Target, superoxide dismutase: MNKRDFIKLTSLAGVAALSGPLSSFAAPALSRKTGFTDPKAPFVLPPLPYPYDALDANIDKLTMEIHHDKHHGAYVKNLNDAVNGTAFATLTLEEILRKVTEKDKAIRNNGGGHYNHSLFWTLLTPNKTSPSDKLKTAISSAFGSWEKFQQQFNDAGKTQFGSGWAWLIVTPGKKLAVINTPNQDNPLMHNIVKEKGTPILALDVWEHAYYLKYQNKRPDYINAFWNVVNWNEVEKRYNSAV
Starting binder, a 76-residue minibinder: SFEDLPPVDKHRVFVKMIRFGENIIEDDAEVDRKLRTLKRSDLRMLFKLLGQHPPEDATKDEMIAVLKAMVRQARQ

Superoxide dismutases are enzymes that convert superoxide into oxygen and hydrogen peroxide. The site used here is built from three stretches of the target: the N-terminal segment from Met1 to Leu22, much of it helical; a helix that offers Leu62, Glu65, Ile66 and Lys70; and a patch around Glu207, Tyr211 and Leu212. Much of this surface is greasy, with charged residues such as Lys3, Lys70 and Glu207 among the nonpolar ones.

The binder is a small helical bundle. Its helix 1 lies against the target's Leu62 to Lys70 helix and reaches Tyr211 and Leu212. Its helix 3 sits near Glu207, His71 and Tyr211. Its helix 4, with the loop before it, covers the target's N-terminal segment, where Phe6 is a shared contact for several binder residues. The structures and the rankings below all come from a model; nothing has been tested in the lab. Each variant is compared with the parent, the best design so far.

The first variant is F20K, on helix 1. In the parent, Phe20 lies against the target's Leu62, Glu65, Ile66 and Lys70. The mutation is predicted to impair binding severely, and the parent stays. The model finds no placement it trusts for this variant, so there are no new contacts to read. A likely reason is that lysine swaps a greasy aromatic ring for a positive charge, close to the target's own Lys70.

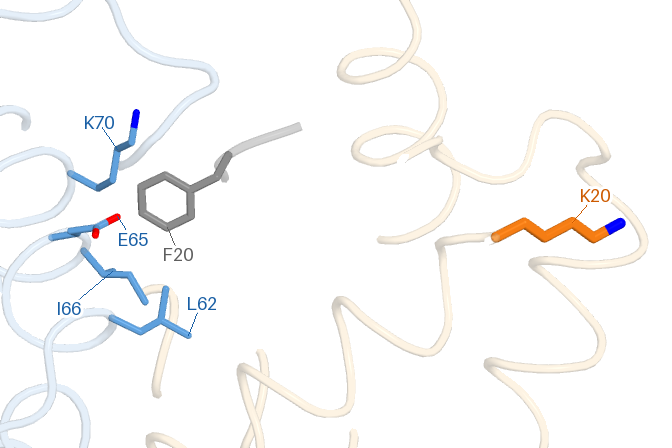
Close-up of F20K laid onto the parent's pose, with the old side chain in gray, the new one in orange and the target's Leu62, Glu65, Ile66 and Lys70 in blue. The close-ups each come from a single predicted structure, whose polar contacts are dashed; the text follows the consensus of the predictions, so the two can differ.

Next comes V66K, on helix 4. Val66 touches the target's Phe6 and Leu9, both nonpolar. This variant scores far below the parent in the calculation and is not carried forward. Again the model offers no reliable pose. The charged lysine probably suits this greasy pocket of contacts poorly.

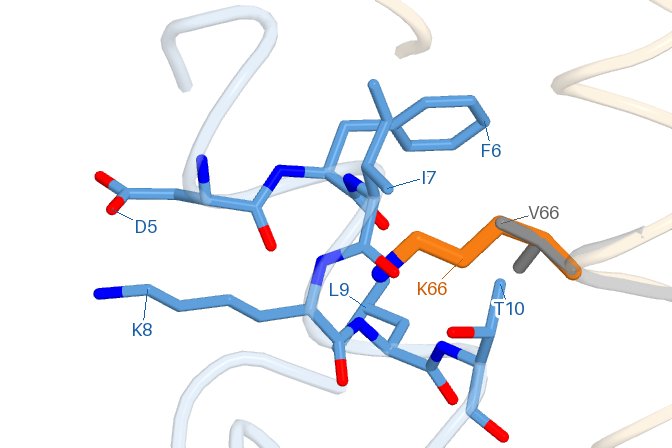
Close-up of V66K laid onto the parent's pose, with the target's Asp5, Phe6, Ile7, Lys8, Leu9 and Thr10.

K16A returns to helix 1, where Lys16 rests against the target's Leu62. The mutation is strongly disfavored by the calculation, and the parent is unchanged. No dependable pose comes back. Alanine is much shorter, so it may simply leave Leu62 less covered, although losing one contact seems a thin explanation for so large a drop.

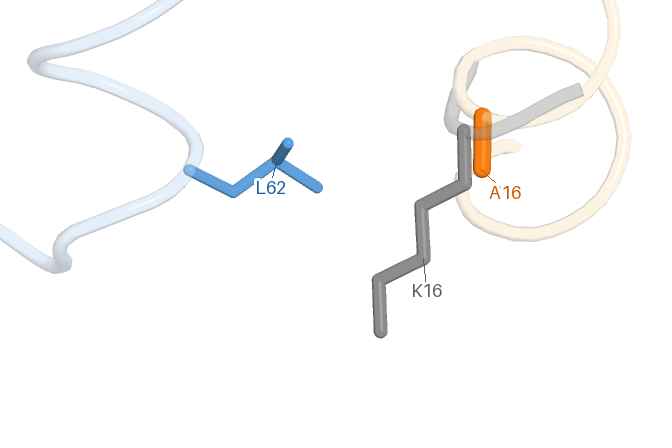
Close-up of K16A laid onto the parent's pose, with the target's Leu62.

R19Y changes another helix 1 position. Arg19 contacts the target's Pro21 and Lys70. The variant is predicted to improve binding by a large margin, and it becomes the new parent. Tyr19 keeps both contacts and adds Ile66, while its backbone now hydrogen-bonds to Lys70. Elsewhere, the binder's Glu62 loses its packing against Lys3. Tyrosine plausibly fits better because it brings an aromatic surface to Pro21 and Ile66 and removes a positive charge from beside Lys70.

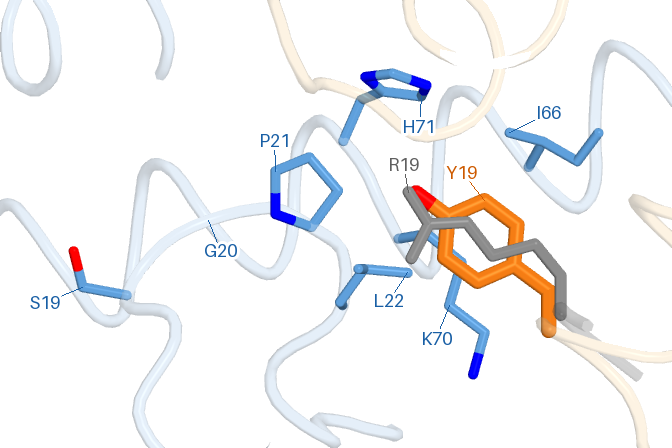
Close-up of R19Y, with the target's Ser19, Gly20, Pro21, Leu22, Ile66, Lys70 and His71.

H11I lies near the start of helix 1. His11 packs against the target's Tyr211 and hydrogen-bonds to it. The variant ranks better than its parent in the model, so isoleucine is kept. Yet Ile11 only grazes Tyr211 and Leu212, and the hydrogen bond is gone. The binder's Leu49 gains a contact with the target's His208. The contacts at position 11 do not account for the gain; a nonpolar side chain may be more at ease beside Leu212, but that is a tentative reading.

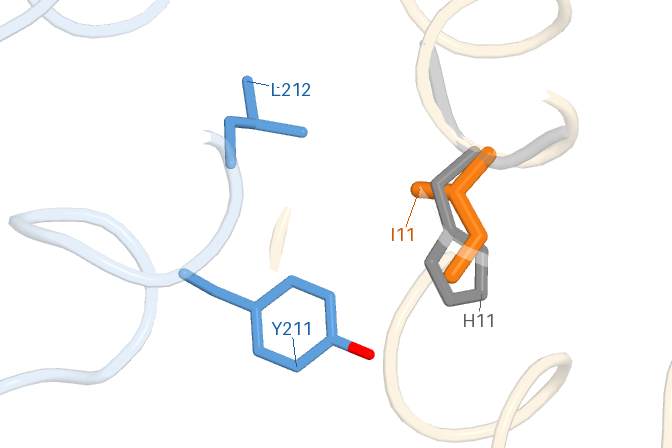
Close-up of H11I, with the target's Tyr211 and Leu212.

M70L is a swap between two greasy side chains on helix 4. Met70 contacts the target's Val15 and Leu22. The calculation puts the variant level with the parent, which stays. Leu70 keeps Leu22 but loses Val15, and the binder's Arg72 drops its hydrogen bond to the backbone of the target's Thr10. The nonpolar character is preserved, which may be why so little changes.

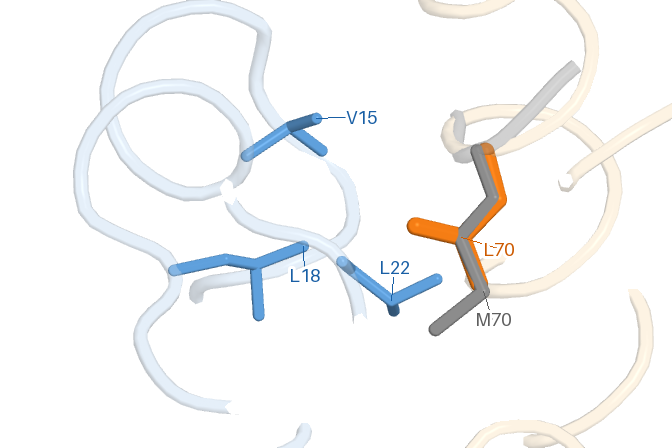
Close-up of M70L, with the target's Val15, Leu18 and Leu22.

G51E falls in the loop after helix 3. Gly51 has only marginal contact with the target's Pro21 and His71. The mutation is expected to hurt binding badly, and the parent is retained. The model cannot place the variant with confidence. Glutamate is far larger than glycine and carries a negative charge; at a spot this close to the target, its bulk is a plausible problem.

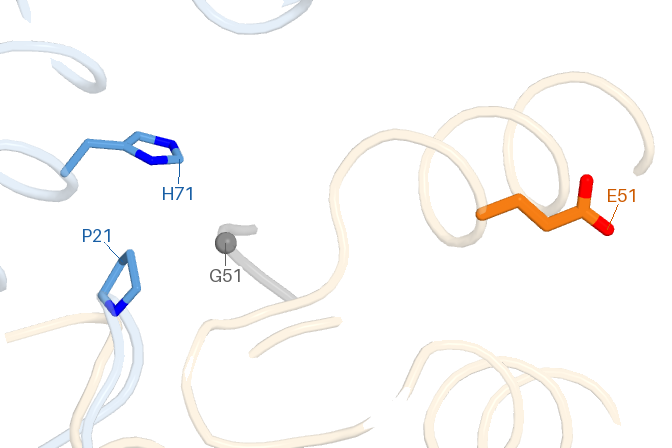
Close-up of G51E laid onto the parent's pose, with the target's Pro21 and His71.

P55M sits in the loop leading to helix 4. Pro55 touches the target's Asn2, Lys3 and Phe6. Predicted binding is essentially unchanged, so the parent stands. Met55 contacts Met1 and Asp5 instead. Further away, Tyr19 loses Pro21 and Leu22, and Gln52 loses Leu18, while Leu49 picks up Ile66. One set of contacts seems to be traded for another, with no clear net effect.

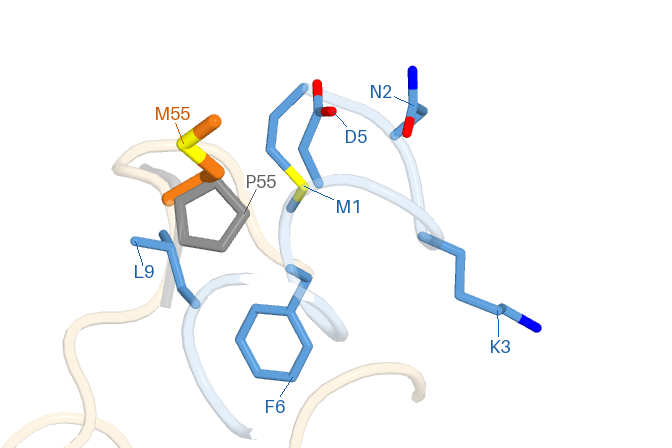
Close-up of P55M, with the target's Met1, Asn2, Lys3, Asp5, Phe6 and Leu9.

A65S is a small change on helix 4. Ala65 lies at the fringe of the interface, just reaching the target's Thr10. The variant ranks on a par with the parent in the model and is not adopted. Ser65 has the same slight contact. The two side chains are close in size, and a hydroxyl beside a threonine is unlikely to be out of place.

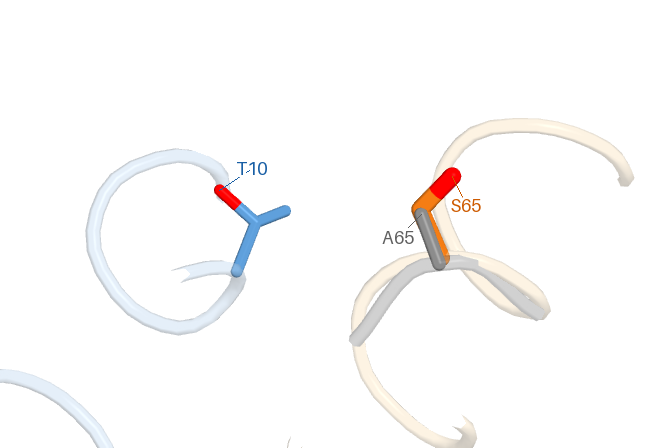
Close-up of A65S, with the target's Thr10.

R12V goes back to helix 1. Arg12 packs against the target's Leu62, and its side chain hydrogen-bonds to the backbone of Leu212. This mutation is predicted to impair binding, and arginine is kept. Val12 still meets Leu62 but cannot form the hydrogen bond. Arg72 also loses its bond to the backbone of Thr10. The missing polar contact at Leu212 is a reasonable suspect.

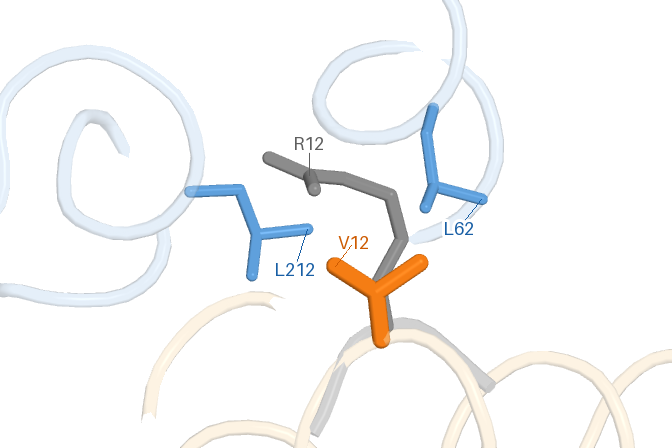
Close-up of R12V, with the target's Leu62 and Leu212.

V66A revisits helix 4, where Val66 contacts the target's Phe6 and Leu9. The variant scores far below the parent in the calculation and goes no further. Ala66 still meets Phe6 but no longer Leu9. Around it, Met70 shifts from Leu22 to Leu18, Tyr19 loses Leu22 and Phe20 loses Lys70. Alanine is nonpolar too, so here the likely shortfall is size.

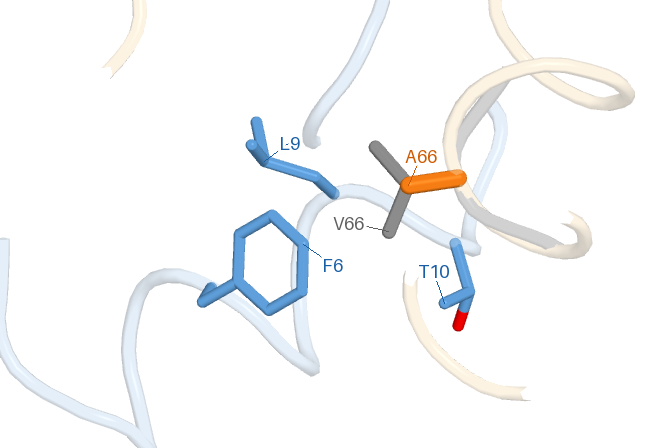
Close-up of V66A, with the target's Phe6, Leu9 and Thr10.

M45L is on helix 3. Met45 packs against the target's Glu207 and Tyr211. The mutation is strongly disfavored by the calculation, leaving the parent in place. Leu45 keeps Tyr211 and loses Glu207. That single lost contact hardly explains so steep a fall.

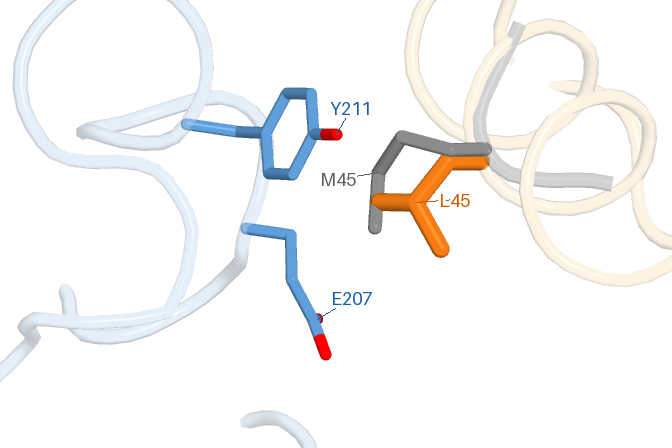
Close-up of M45L, with the target's Glu207 and Tyr211.

M45I tries a different branched side chain at the same place, again replacing the methionine that touches Glu207 and Tyr211. This variant is predicted to improve binding, and it becomes the parent. Ile45, like leucine, contacts Tyr211 but not Glu207; in addition, Val8 and Leu49 lose their packing against Tyr211. The contact lists therefore don't show why isoleucine and leucine part ways. They differ in where the side chain branches, so shape may matter, but that is a guess.

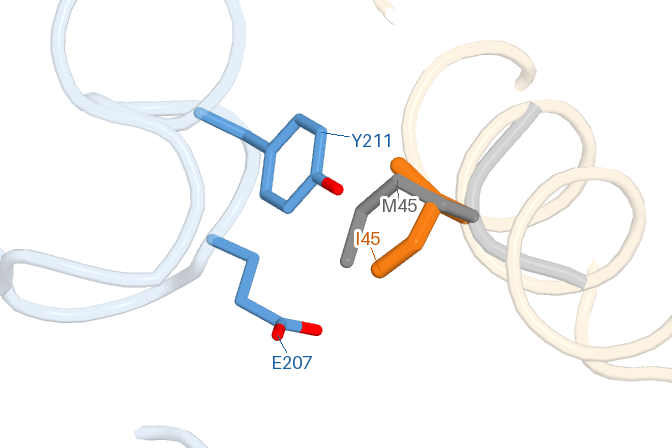
Close-up of M45I, with the target's Glu207 and Tyr211.

R12Y tests an aromatic residue on helix 1. In the current parent, Arg12 packs against the target's Leu62 and Leu212 and hydrogen-bonds to the backbone of Leu212. The variant ranks much worse in the model, and arginine stays. Tyr12 retains only Leu62. Val8 also loses Leu212 and Val15 loses Ile66, while Leu49 gains Tyr211. As with valine, the hydrogen bond to Leu212 disappears, which probably contributes.

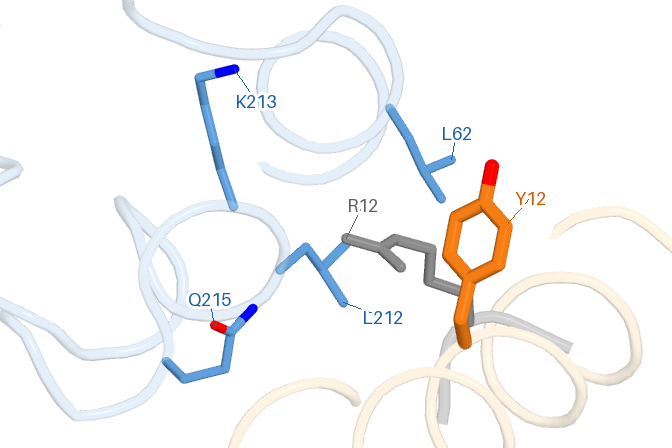
Close-up of R12Y, with the target's Leu62, Leu212, Lys213 and Gln215.

L50N is at the end of helix 3, where Leu50 packs against the target's Leu22. The mutation is expected to weaken binding greatly and is dropped. Asn50 makes only faint contact with Pro21 and His71. Tyr19 loses Leu22 and Arg72 loses its hydrogen bond to Thr10, despite a regained backbone hydrogen bond from Tyr19 to Lys70 and a new Phe20 contact with Glu65. Putting a polar side chain where leucine met leucine is the likely fault.

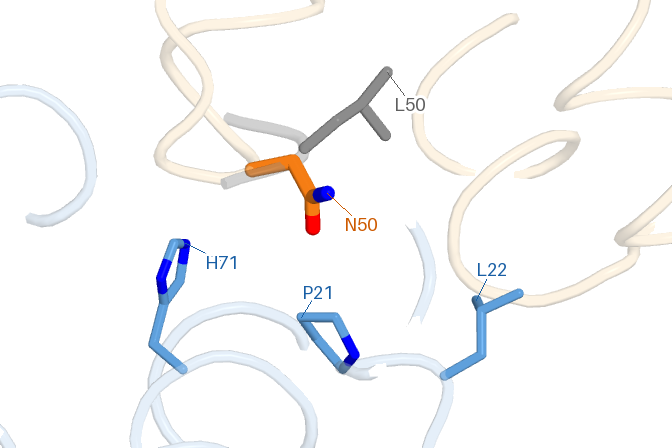
Close-up of L50N, with the target's Pro21, Leu22 and His71.

R72F is near the end of helix 4. Arg72 packs against the target's Leu12, and its side chain hydrogen-bonds to the backbone of Thr10. The variant scores below the parent in the calculation, so arginine remains. Phe72 holds on to Leu12 but not the hydrogen bond, and Arg12 loses its packing against Leu212. Phenylalanine can supply greasy surface but not the polar contact, which may be what is missed.

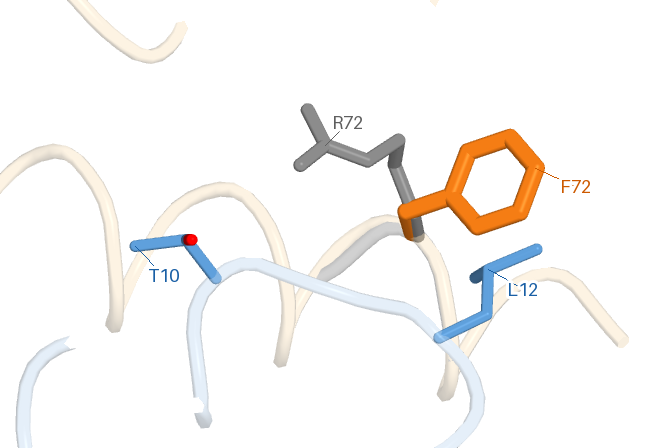
Close-up of R72F, with the target's Thr10 and Leu12.

A65V enlarges the alanine that sits at the edge of the target's Thr10. Binding is predicted to stay about the same, and the parent is unchanged. Val65 does pack against Thr10, and Leu49 gains Ile66, but Arg72 loses its hydrogen bond to the Thr10 backbone. The gains and the loss may roughly cancel.

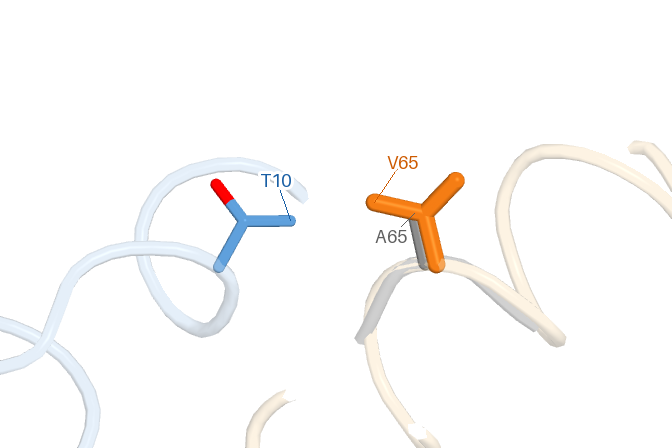
Close-up of A65V, with the target's Thr10.

A69K places a long charged side chain on helix 4, where Ala69 packs against the target's Thr10. The calculation sees no meaningful difference, and alanine is kept. Lys69 still touches Thr10, and its side chain hydrogen-bonds to the backbone of Ile7. Val8 gains Tyr211, and Tyr19 exchanges Pro21 and Leu22 for Leu12 and Val15, while Leu50 loses Leu22. The new hydrogen bond may be offset by the contacts lost elsewhere.

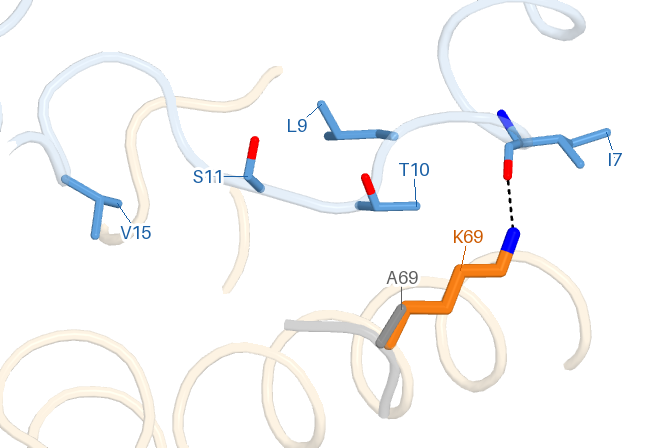
Close-up of A69K, with the target's Ile7, Leu9, Thr10, Ser11 and Val15.

The best design overall is therefore the starting binder with H11I/R19Y/M45I, predicted to bind far better than the start: SFEDLPPVDKIRVFVKMIYFGENIIEDDAEVDRKLRTLKRSDLRILFKLLGQHPPEDATKDEMIAVLKAMVRQARQ

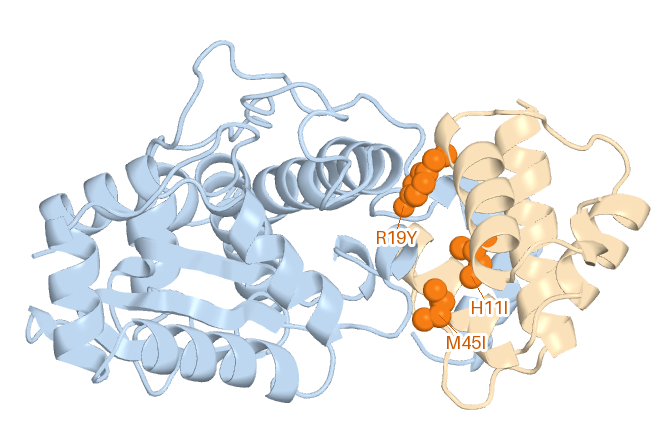
The whole final complex, with the target in pale blue, the binder in pale orange and the side chains that differ from the start as orange spheres.

What does this target want from a binder? Along its Leu62 to Lys70 helix, the predictions favor greasy and aromatic surface: Phe20 rather than lysine, and Tyr19 rather than arginine. Lys16 is also worth keeping, at least over alanine. Against the N-terminal segment, they favor a nonpolar side chain of sufficient size at position 66, since both lysine and alanine fare badly there, and leucine rather than asparagine at position 50, facing Leu22.

Two arginines look useful for more than their charge. Arg12 and Arg72 each combine packing with a side-chain hydrogen bond to the target's backbone, at Leu212 and Thr10, and none of the replacements tried matches them. Near Tyr211, isoleucine is favored at positions 11 and 45, though the contacts explain neither gain well, and leucine at 45 is a warning that similar side chains are not interchangeable.

Positions 55, 65, 69 and 70 tolerate the changes tried, so they offer room to adjust other properties. The things to avoid are charge or polarity set against the greasy patches, side chains too short to fill them, and bulk at Gly51, where glutamate, the only replacement tried, is predicted to be costly.